The target was conjugal transfer protein TraD: MTQGHKREIHEKTILGGLIVKAGLKNADRAFLLGALIQASQIPVGTVEHDRLSALGTQAFRAEARARIKP

The starting antibody Fv (chains H: and L:, each numbered sequentially) was: VH: EVQLVESGGGLVQPGRSLRLSCTASGFTFSNYVMSWVRQAPGKGLEWVAEIQSFLNPEHTEYAESVKGRFTISRDDSKSIVYLQMNSLRTEDTALYYCTRLKIKPIGDTDEVAEYFDVWGKGTTVTVSS VL: DIQMTQSPSSVSASVGDRVTITCRASQSINSALNWYQQKPGKAPKLLIYAASTLQSGVPSRFSGSGSGTDFTLTISSLQPEDFASYFCQQYDSHGFTFGGGTKVEME

Modelled complex:
């Protein structure tokens, strides 16, 4: 396996992890792709893009804190 | 420009109450976790309280030293965070900073960094007989 | 609550000196540690996050190291503007805890 292949697999794993974090692990694949296409149409710097980024940031924080719970 | 401006500090007697306000400008206030951090004269920093952003705006956390006495709240329509301080004690004497929390995913990991990236100038609370 | 023990409480140093400040957590916080600088009459300013990552705009003479319970802030060659107080701060668990601070003063 080339270094290019290893890097590609790692990047896909990271991105796939976001799907799982979003609770969409078992979502219909066509629905999932459609949702991501809609997200890609939201320009950086807009209020909506900032809102979604804040949502994701809070999810990262919440998951990080849950991992250290007894 | 991003700014936090605290107000409401003053001199009060032990057992009394005081309400601090922090007016935010220059950023989308409702997107951010907000906190209060205090510093007693000549002493170190002590985190006091935090209030979550729009996802869980009623979710609050407190330092053990202030639980049951202090209440943090926010009004996103006015971009204001409040600290209601009840049953004040002499050890509550401090400069109270309003702070904004930055939460940053670290690289490709599931880790996040959290730090106070914006601070106000603070408002002084003196609790004395 | 996680307790942060910072030492020394003060240090007298001269311009050009290497200054080392340590912080110890009462339990492992992995790398969830920040360092702040505070000049008299000013609010704290972030220097380092995640134990060792230098914040943008912070001079490279500042560095952080450590993980788990023991952490170090190093100023490799002290400059006149570095006379200030320094605080570590953990963010690993519920509640943010600061170290007691280290005042770096001119000898």
């Amino acid at each position: 396996m080339t270094q290019g292949h290893k890097r590609e697999i790692h990047e896909k794993t990271i991105l796939g992890g976001l799907i799982v974090k979003a609770g969409l692990k078992n979502a219909d694949r066509a629905f999932l792709l459609g949702a991501l296409i809609q997200a890609s149409q939201i320009p950086v710097g807009t209020v909506e893009h900032d809102r979604l980024s804040a949502l994701g940031t809070q999810a990262f924080r919440a998951e990080a804190r849950a991992r250290i719970k007894p | 420009e991003v700014q936090l401006v605290e107000s409401g500090g003053g001199l009060v007697q032990p057992g009394r109450s005081l309400r601090l306000s922090c007016t935010a400008s220059g950023f989308t206030f409702s997107n951010y976790v907000m906190s209060w951090v205090r510093q007693a004269p000549g002493k170190g920093l002590e985190w006091v309280a935090e209030i979550q952003s729009f996802l869980n705006p009623e979710h609050t956390e407190y330092a053990e030293s202030v639980k049951g006495r202090f209440t943090i709240s926010r009004d996103d329509s006015k971009s204001i965070v409040y600290l209601q301080m009840n049953s004040l004690r002499t050890e509550d004497t401090a400069l109270y900073y309003c702070t904004r929390l930055k939460i940053k995913p670290i690289g490709d990991t599931d880790e996040v960094a959290e730090y106070f990236d914006v601070w106000g100038k603070g408002t002084t609370v003196t609790v004395s007989s | 609550d996680i307790q942060m023990t910072q030492s020394p409480s003060s240090v007298s140093a001269s311009v050009g000196d290497r200054v080392t400040i340590t912080c110890r957590a009462s339990q492992s916080i992995n790398s969830a540690l920040n360092w702040y600088q505070q000049k008299p009459g000013k609010a704290p300013k972030l220097l380092i996050y995640a134990a060792s990552t230098l914040q943008s705009g912070v001079p490279s003479r500042f560095s952080g190291s450590g993980s788990g319970t023991d952490f170090t802030l190093t100023i490799s060659s002290l400059q006149p503007e570095d006379f200030a107080s320094y605080f570590c701060q953990q963010y690993d668990s519920h509640g943010f805890t600061f170290g007691g601070g280290t005042k770096v003063e001119m000898e």

All structures and changes in binding were predicted by computation, not measured in the lab.

The first mutant combined H:asparagine 31 to tyrosine with H:leucine 101 to tyrosine. If it were made, binding was predicted to be severely compromised. H:Asn31 had rested against the target's Ala54, and H:Leu101 had grazed its Arg61 (unprefixed residues are the target's throughout). The mutant could not be placed reliably, so contacts offered no explanation.

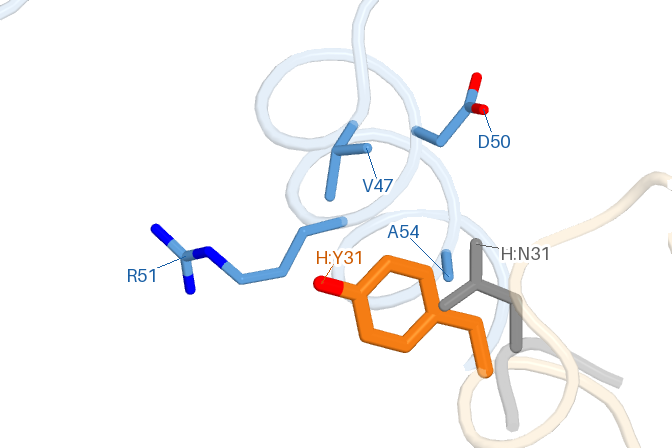
H:Asn31 (gray) to tyrosine (orange), with target Val47, Asp50, Arg51 and Ala54 (blue). Here and below, any dashes link polar atoms that lie close in one sampled model; the text follows the consensus of the predictions, so the two can differ.

With the start still the current lead, H:asparagine 31 to lysine plus H:serine 53 to tyrosine seemed to leave predicted affinity lower. H:Lys31 traded Ala54 for a salt bridge to Asp50. H:Tyr53 replaced serine's hydrogen bond to Gln58 with packing and backbone bonds at Ala54 and Gln58, while H:Leu55 lost Gln58. The ring may have crowded this helix face.

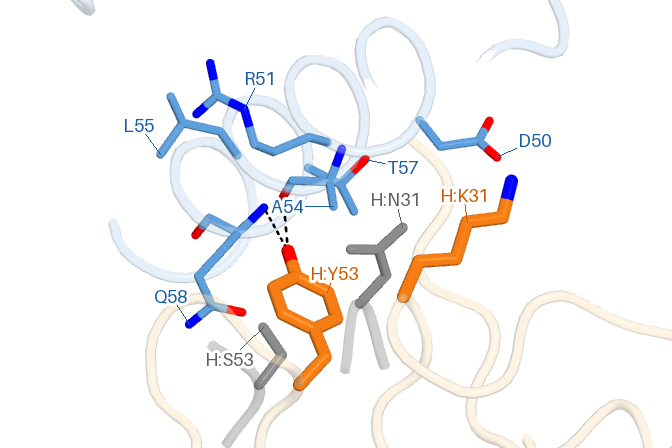
H:Asn31 to lysine and H:Ser53 to tyrosine, with target Asp50, Ala54 and Gln58.

Our calculations indicated that H:glutamate 114 to valine strongly disfavored complex formation. This CDR-H3 glutamate had formed salt bridges with Arg61 and Arg65. No dependable complex emerged with valine, probably because it cannot balance their positive charges.

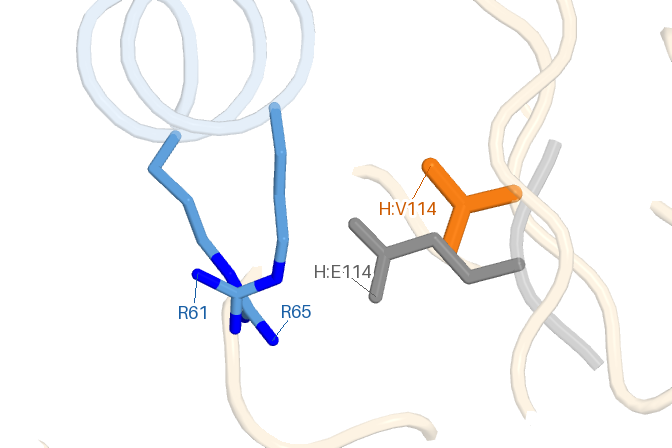
H:Glu114 to valine, with target Arg61 and Arg65.

Following H:phenylalanine 54 to tyrosine, the binder was expected to bind about as tightly as the current lead. The CDR-H2 phenylalanine had covered target Arg51, Ala54 and Leu55. Tyrosine only brushed Arg51, and H:Ser53 lost its bond to Gln58, suggesting that these contacts had some slack. Phenylalanine stayed.

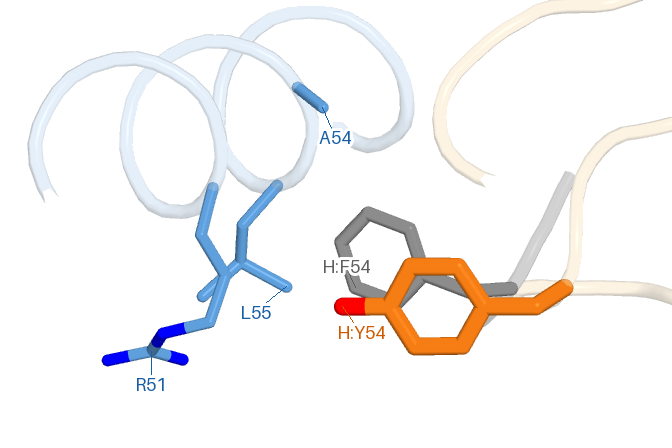
H:Phe54 to tyrosine, with target Arg51, Ala54 and Leu55.

The mutant with H:isoleucine 103 to phenylalanine and L:aspartate 92 to serine, modelled with the target, was seemingly a far weaker binder. H:Ile103 had lain against Thr57 and Arg61, while L:Asp92 scarcely reached Ile68. Without a trustworthy structure, the cause remained unclear.

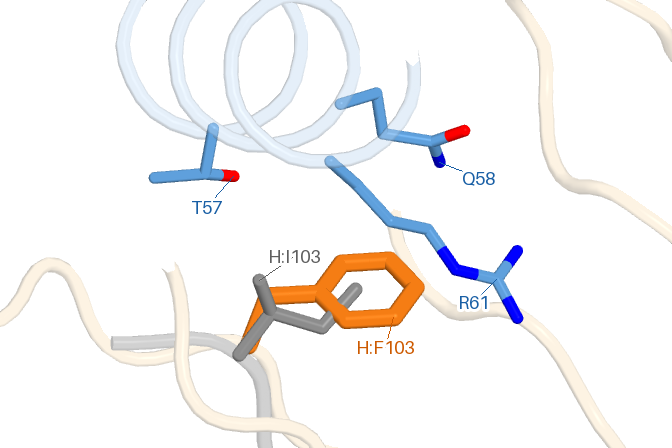
H:Ile103 to phenylalanine, with target Thr57, Gln58 and Arg61.

If H:aspartate 108 were changed to tryptophan, binding was predicted to improve. Aspartate had touched only Ile14. Tryptophan spread across Glu11, Ile14 and Leu15, adding a hydrogen bond to Glu11 and a backbone bond with His10. Its broad ring probably suited this partly hydrophobic helix better than a negative charge near Glu11. This mutant became the current lead.

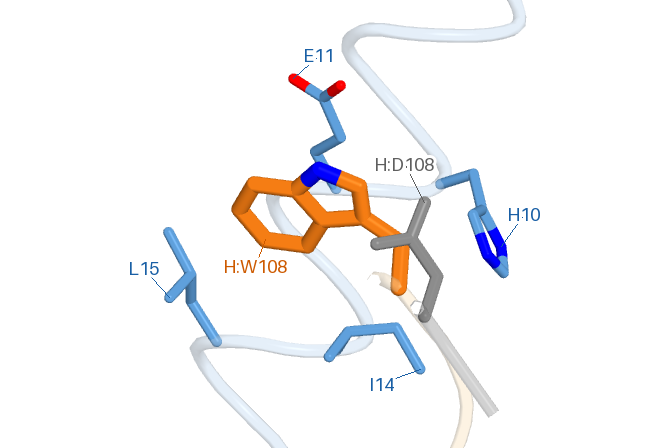
H:Asp108 to tryptophan, with target His10, Glu11, Ile14 and Leu15.

It seemed that H:glutamate 58 to tyrosine with H:tryptophan 108 to aspartate left computed affinity lower. Neither residue at H:58 engaged the target steadily, and H:Asp108 retreated to Ile14 alone. Losing the tryptophan likely outweighed new contacts from H:Asn31 and H:Leu55.

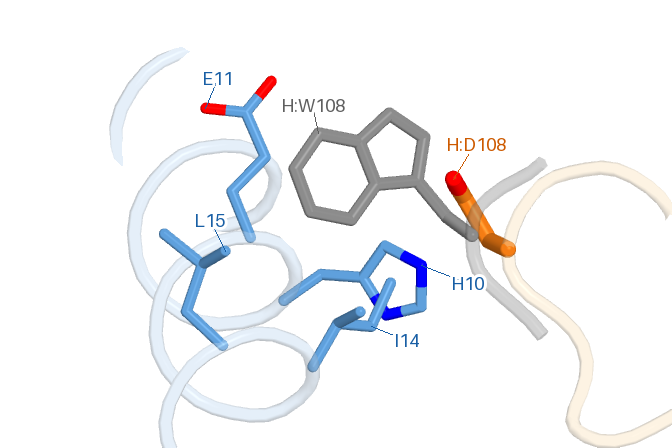
H:Trp108 to aspartate, with target His10, Glu11, Ile14 and Leu15.

Calculations indicated that H:leucine 55 to valine with L:aspartate 92 to tyrosine favored complex formation. Both positions kept their target partners: Leu55 and Gln58 for H:Val55, and Ile68 for L:Tyr92 in CDR-L3. Elsewhere, H:Glu111 gained a salt bridge to Arg67. That bridge, or removing an acid beside hydrophobic Ile68, may have helped, though neither mutation was isolated. Both entered the current lead.

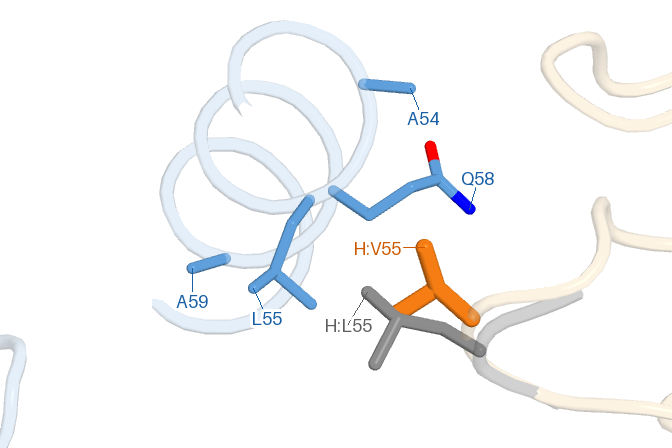
H:Leu55 to valine, with target Ala54, Leu55, Gln58 and Ala59.

Following H:valine 33 to tryptophan and L:tyrosine 91 to phenylalanine, the binder was expected to bind far less tightly. In CDR-H1, tryptophan pressed against Gln58 and Arg61, which valine had only skimmed. L:Phe91 gained a faint contact with Arg65, but the bridge from H:Glu111 to Arg67 disappeared. The indole may have been too bulky here.

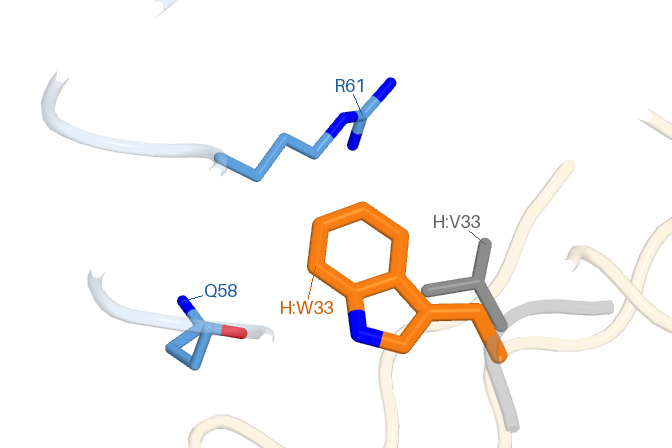
H:Val33 to tryptophan, with target Gln58 and Arg61.

The H:leucine 101 to tyrosine mutant, modelled in the complex, appeared to be a weaker binder. Tyrosine turned a marginal contact with Arg61 into firm packing, and L:Phe96 reached Arg65. These added contacts did not explain the decline.

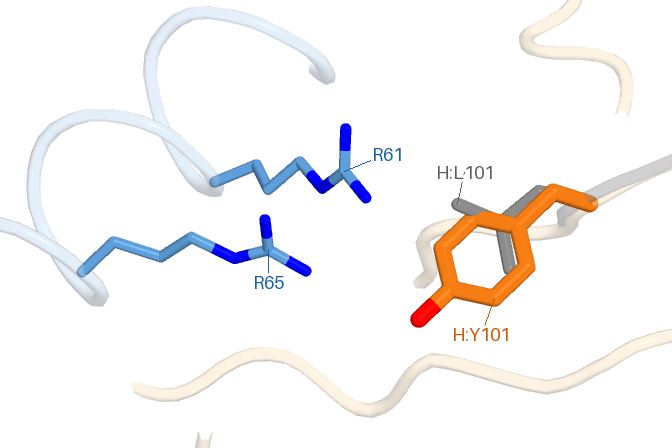
H:Leu101 to tyrosine, with target Arg61 and Arg65.

If H:isoleucine 103 to phenylalanine and L:histidine 94 to threonine were introduced, binding was predicted to suffer. H:Phe103 kept Thr57 and Arg61 and added Gln58, to which H:Ser53 also gained a hydrogen bond. L:Thr94 preserved histidine's hydrogen bond to Arg65 but lost its packing. Either that loss or a poorly fitting ring could have been responsible.

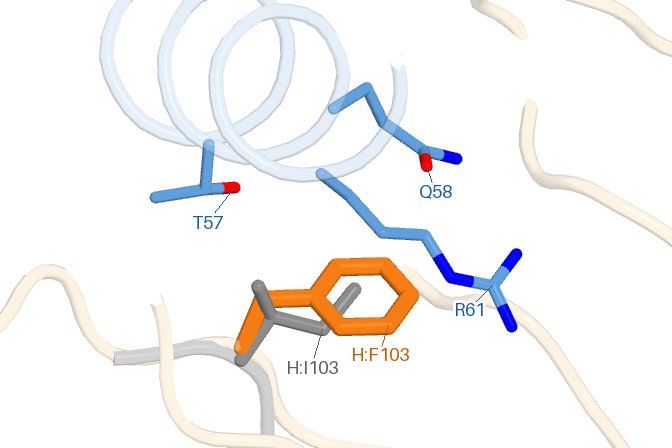
H:Ile103 to phenylalanine, with target Thr57, Gln58 and Arg61.

It appeared that H:valine 33 to isoleucine with H:proline 105 to leucine left predicted affinity higher. One carbon larger than valine, H:Ile33 settled against Gln58 and Arg61, while H:Leu105 kept proline's contact with Phe60. H:Ser53 gained a hydrogen bond with Gln58 and H:Asn31 a backbone one, although H:Asp110 approached the similarly charged Glu63. A snugger aliphatic fit was plausible, with the credit unresolved between the mutations. Both joined the current lead.

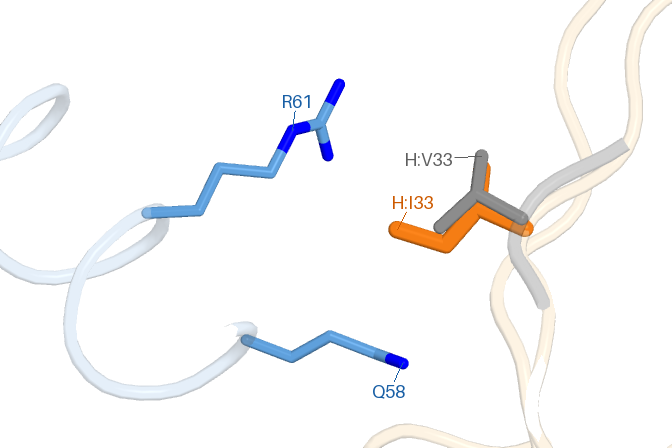
H:Val33 to isoleucine, with target Gln58 and Arg61.

Our calculations indicated that L:tyrosine 92 to arginine was roughly neutral toward complex formation. Arginine lay against Ile68 as tyrosine had, suggesting that this target loop residue did not require an aromatic partner. Tyrosine was retained.

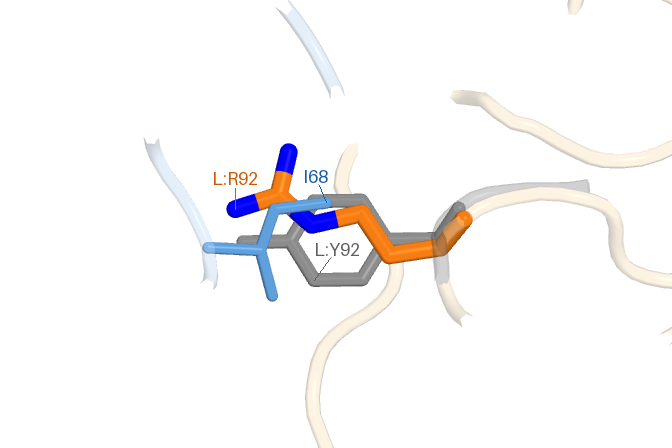
L:Tyr92 to arginine, with target Ile68.

After H:isoleucine 33 to glutamine and L:serine 93 to valine, the binder was expected to hold the target less tightly. L:Val93 kept serine's contact with Ile68. H:Gln33 exchanged packing against Gln58 and Arg61 for a hydrogen bond to Arg61. Meanwhile, H:Glu50 lost its salt bridge to that arginine, and H:Asn31 its bond with Gln58. The amide may have competed with a more valuable charge pair.

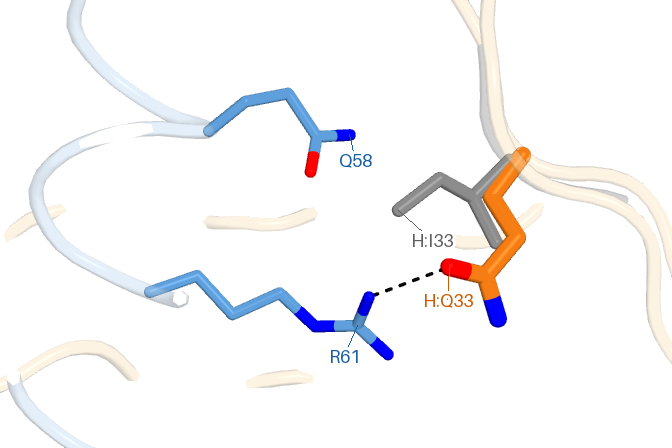
H:Ile33 to glutamine, with target Gln58 and Arg61.

The mutant carrying H:isoleucine 33 to tyrosine and H:serine 53 to histidine was, as modelled, seemingly a weaker binder. H:Tyr33 still met Gln58 and Arg61. H:His53 kept the hydrogen bond to Gln58, bonded to Ala54's backbone and leaned on both residues, but H:Asn31 lost its bond with Gln58. The rings perhaps overfilled this region.

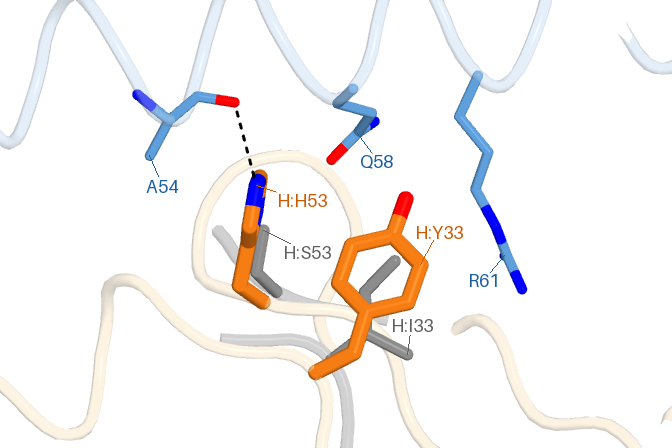
H:Ile33 to tyrosine and H:Ser53 to histidine, with target Ala54, Gln58 and Arg61.

If H:leucine 101 to isoleucine and H:leucine 105 to glycine were made, binding was predicted to be compromised. H:Ile101 remained at the fringe of Arg61, whereas H:Gly105 let go of Phe60. Lost hydrophobic cover and a looser loop probably outweighed a new salt bridge from H:Glu61 to Arg65 and contact between H:Ile103 and Gln58.

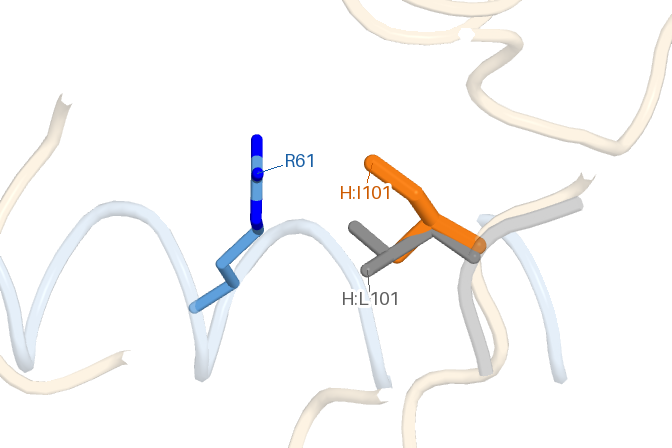
H:Leu101 to isoleucine, with target Arg61.

It seemed that H:serine 53 to asparagine with H:tryptophan 108 to aspartate left computed affinity lower. H:Asn53 gave up the hydrogen bond to Gln58 and merely grazed it and Ala54, while H:Asp108 again reached only Ile14. H:Ile33 also lost Gln58, although H:Gln52 bonded to it and H:Phe54 gained target Leu55. Removing the tryptophan likely contributed, given its earlier effect alone.

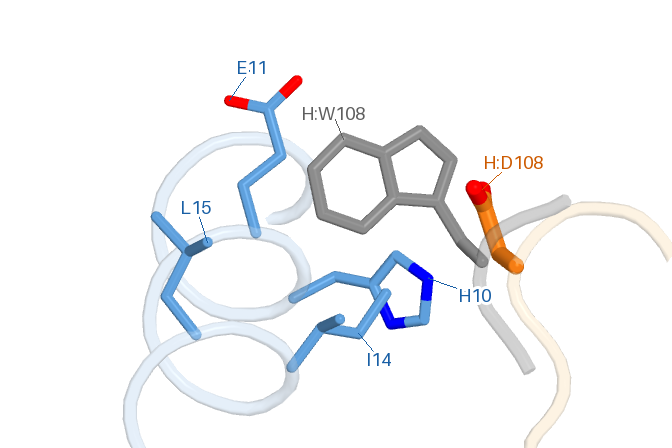
H:Trp108 to aspartate, with target His10, Glu11, Ile14 and Leu15.

The best design overall carried H:Ile33, H:Val55, H:Leu105, H:Trp108 and L:Tyr92. Its interface was confidently modelled, and its predicted binding was far better than that of the start.

Its sequence was: VH: EVQLVESGGGLVQPGRSLRLSCTASGFTFSNYIMSWVRQAPGKGLEWVAEIQSFVNPEHTEYAESVKGRFTISRDDSKSIVYLQMNSLRTEDTALYYCTRLKIKLIGWTDEVAEYFDVWGKGTTVTVSS VL: DIQMTQSPSSVSASVGDRVTITCRASQSINSALNWYQQKPGKAPKLLIYAASTLQSGVPSRFSGSGSGTDFTLTISSLQPEDFASYFCQQYYSHGFTFGGGTKVEME

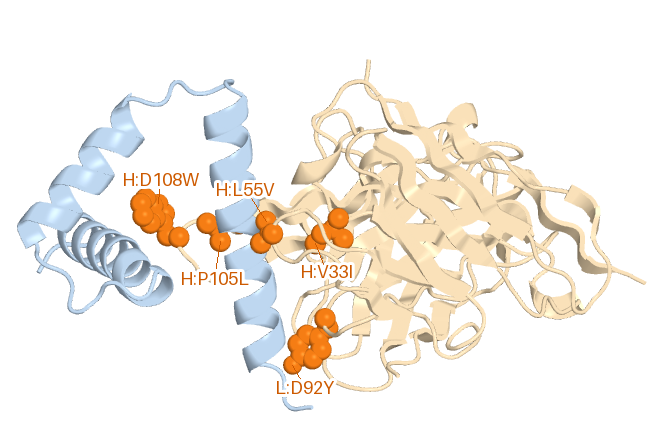
The whole final complex, with the target pale blue, the binder pale orange and side chains differing from the start as orange spheres.

The predictions favored acidic side chains facing the target's basic residues: H:Glu114 at Arg61 and Arg65, H:Glu50 at Arg61, H:Glu111 at Arg67 and H:Asp110 at Lys21. Of these, only H:Glu114 was tested directly. The other clear preference from a single mutation was tryptophan over aspartate at H:108, covering Glu11, Ile14 and Leu15.

Along the helix from Thr57 to Arg61, the predictions favored moderately sized aliphatic residues at H:33, H:55, H:101, H:103 and H:105, alongside the untested H:Val112, and a small serine at H:53. Most of that evidence came from paired mutations. H:54 tolerated phenylalanine or tyrosine, and L:92 tyrosine or arginine. The models argued against removing H:Glu114 or H:Trp108 and against tyrosine at H:101. With less certainty, they also disfavored aromatic rings at H:33, H:53 and H:103, glutamine at H:33 and glycine at H:105. Around Gln58 and Arg61, bulkier mutants repeatedly gained contacts while their predicted binding fell.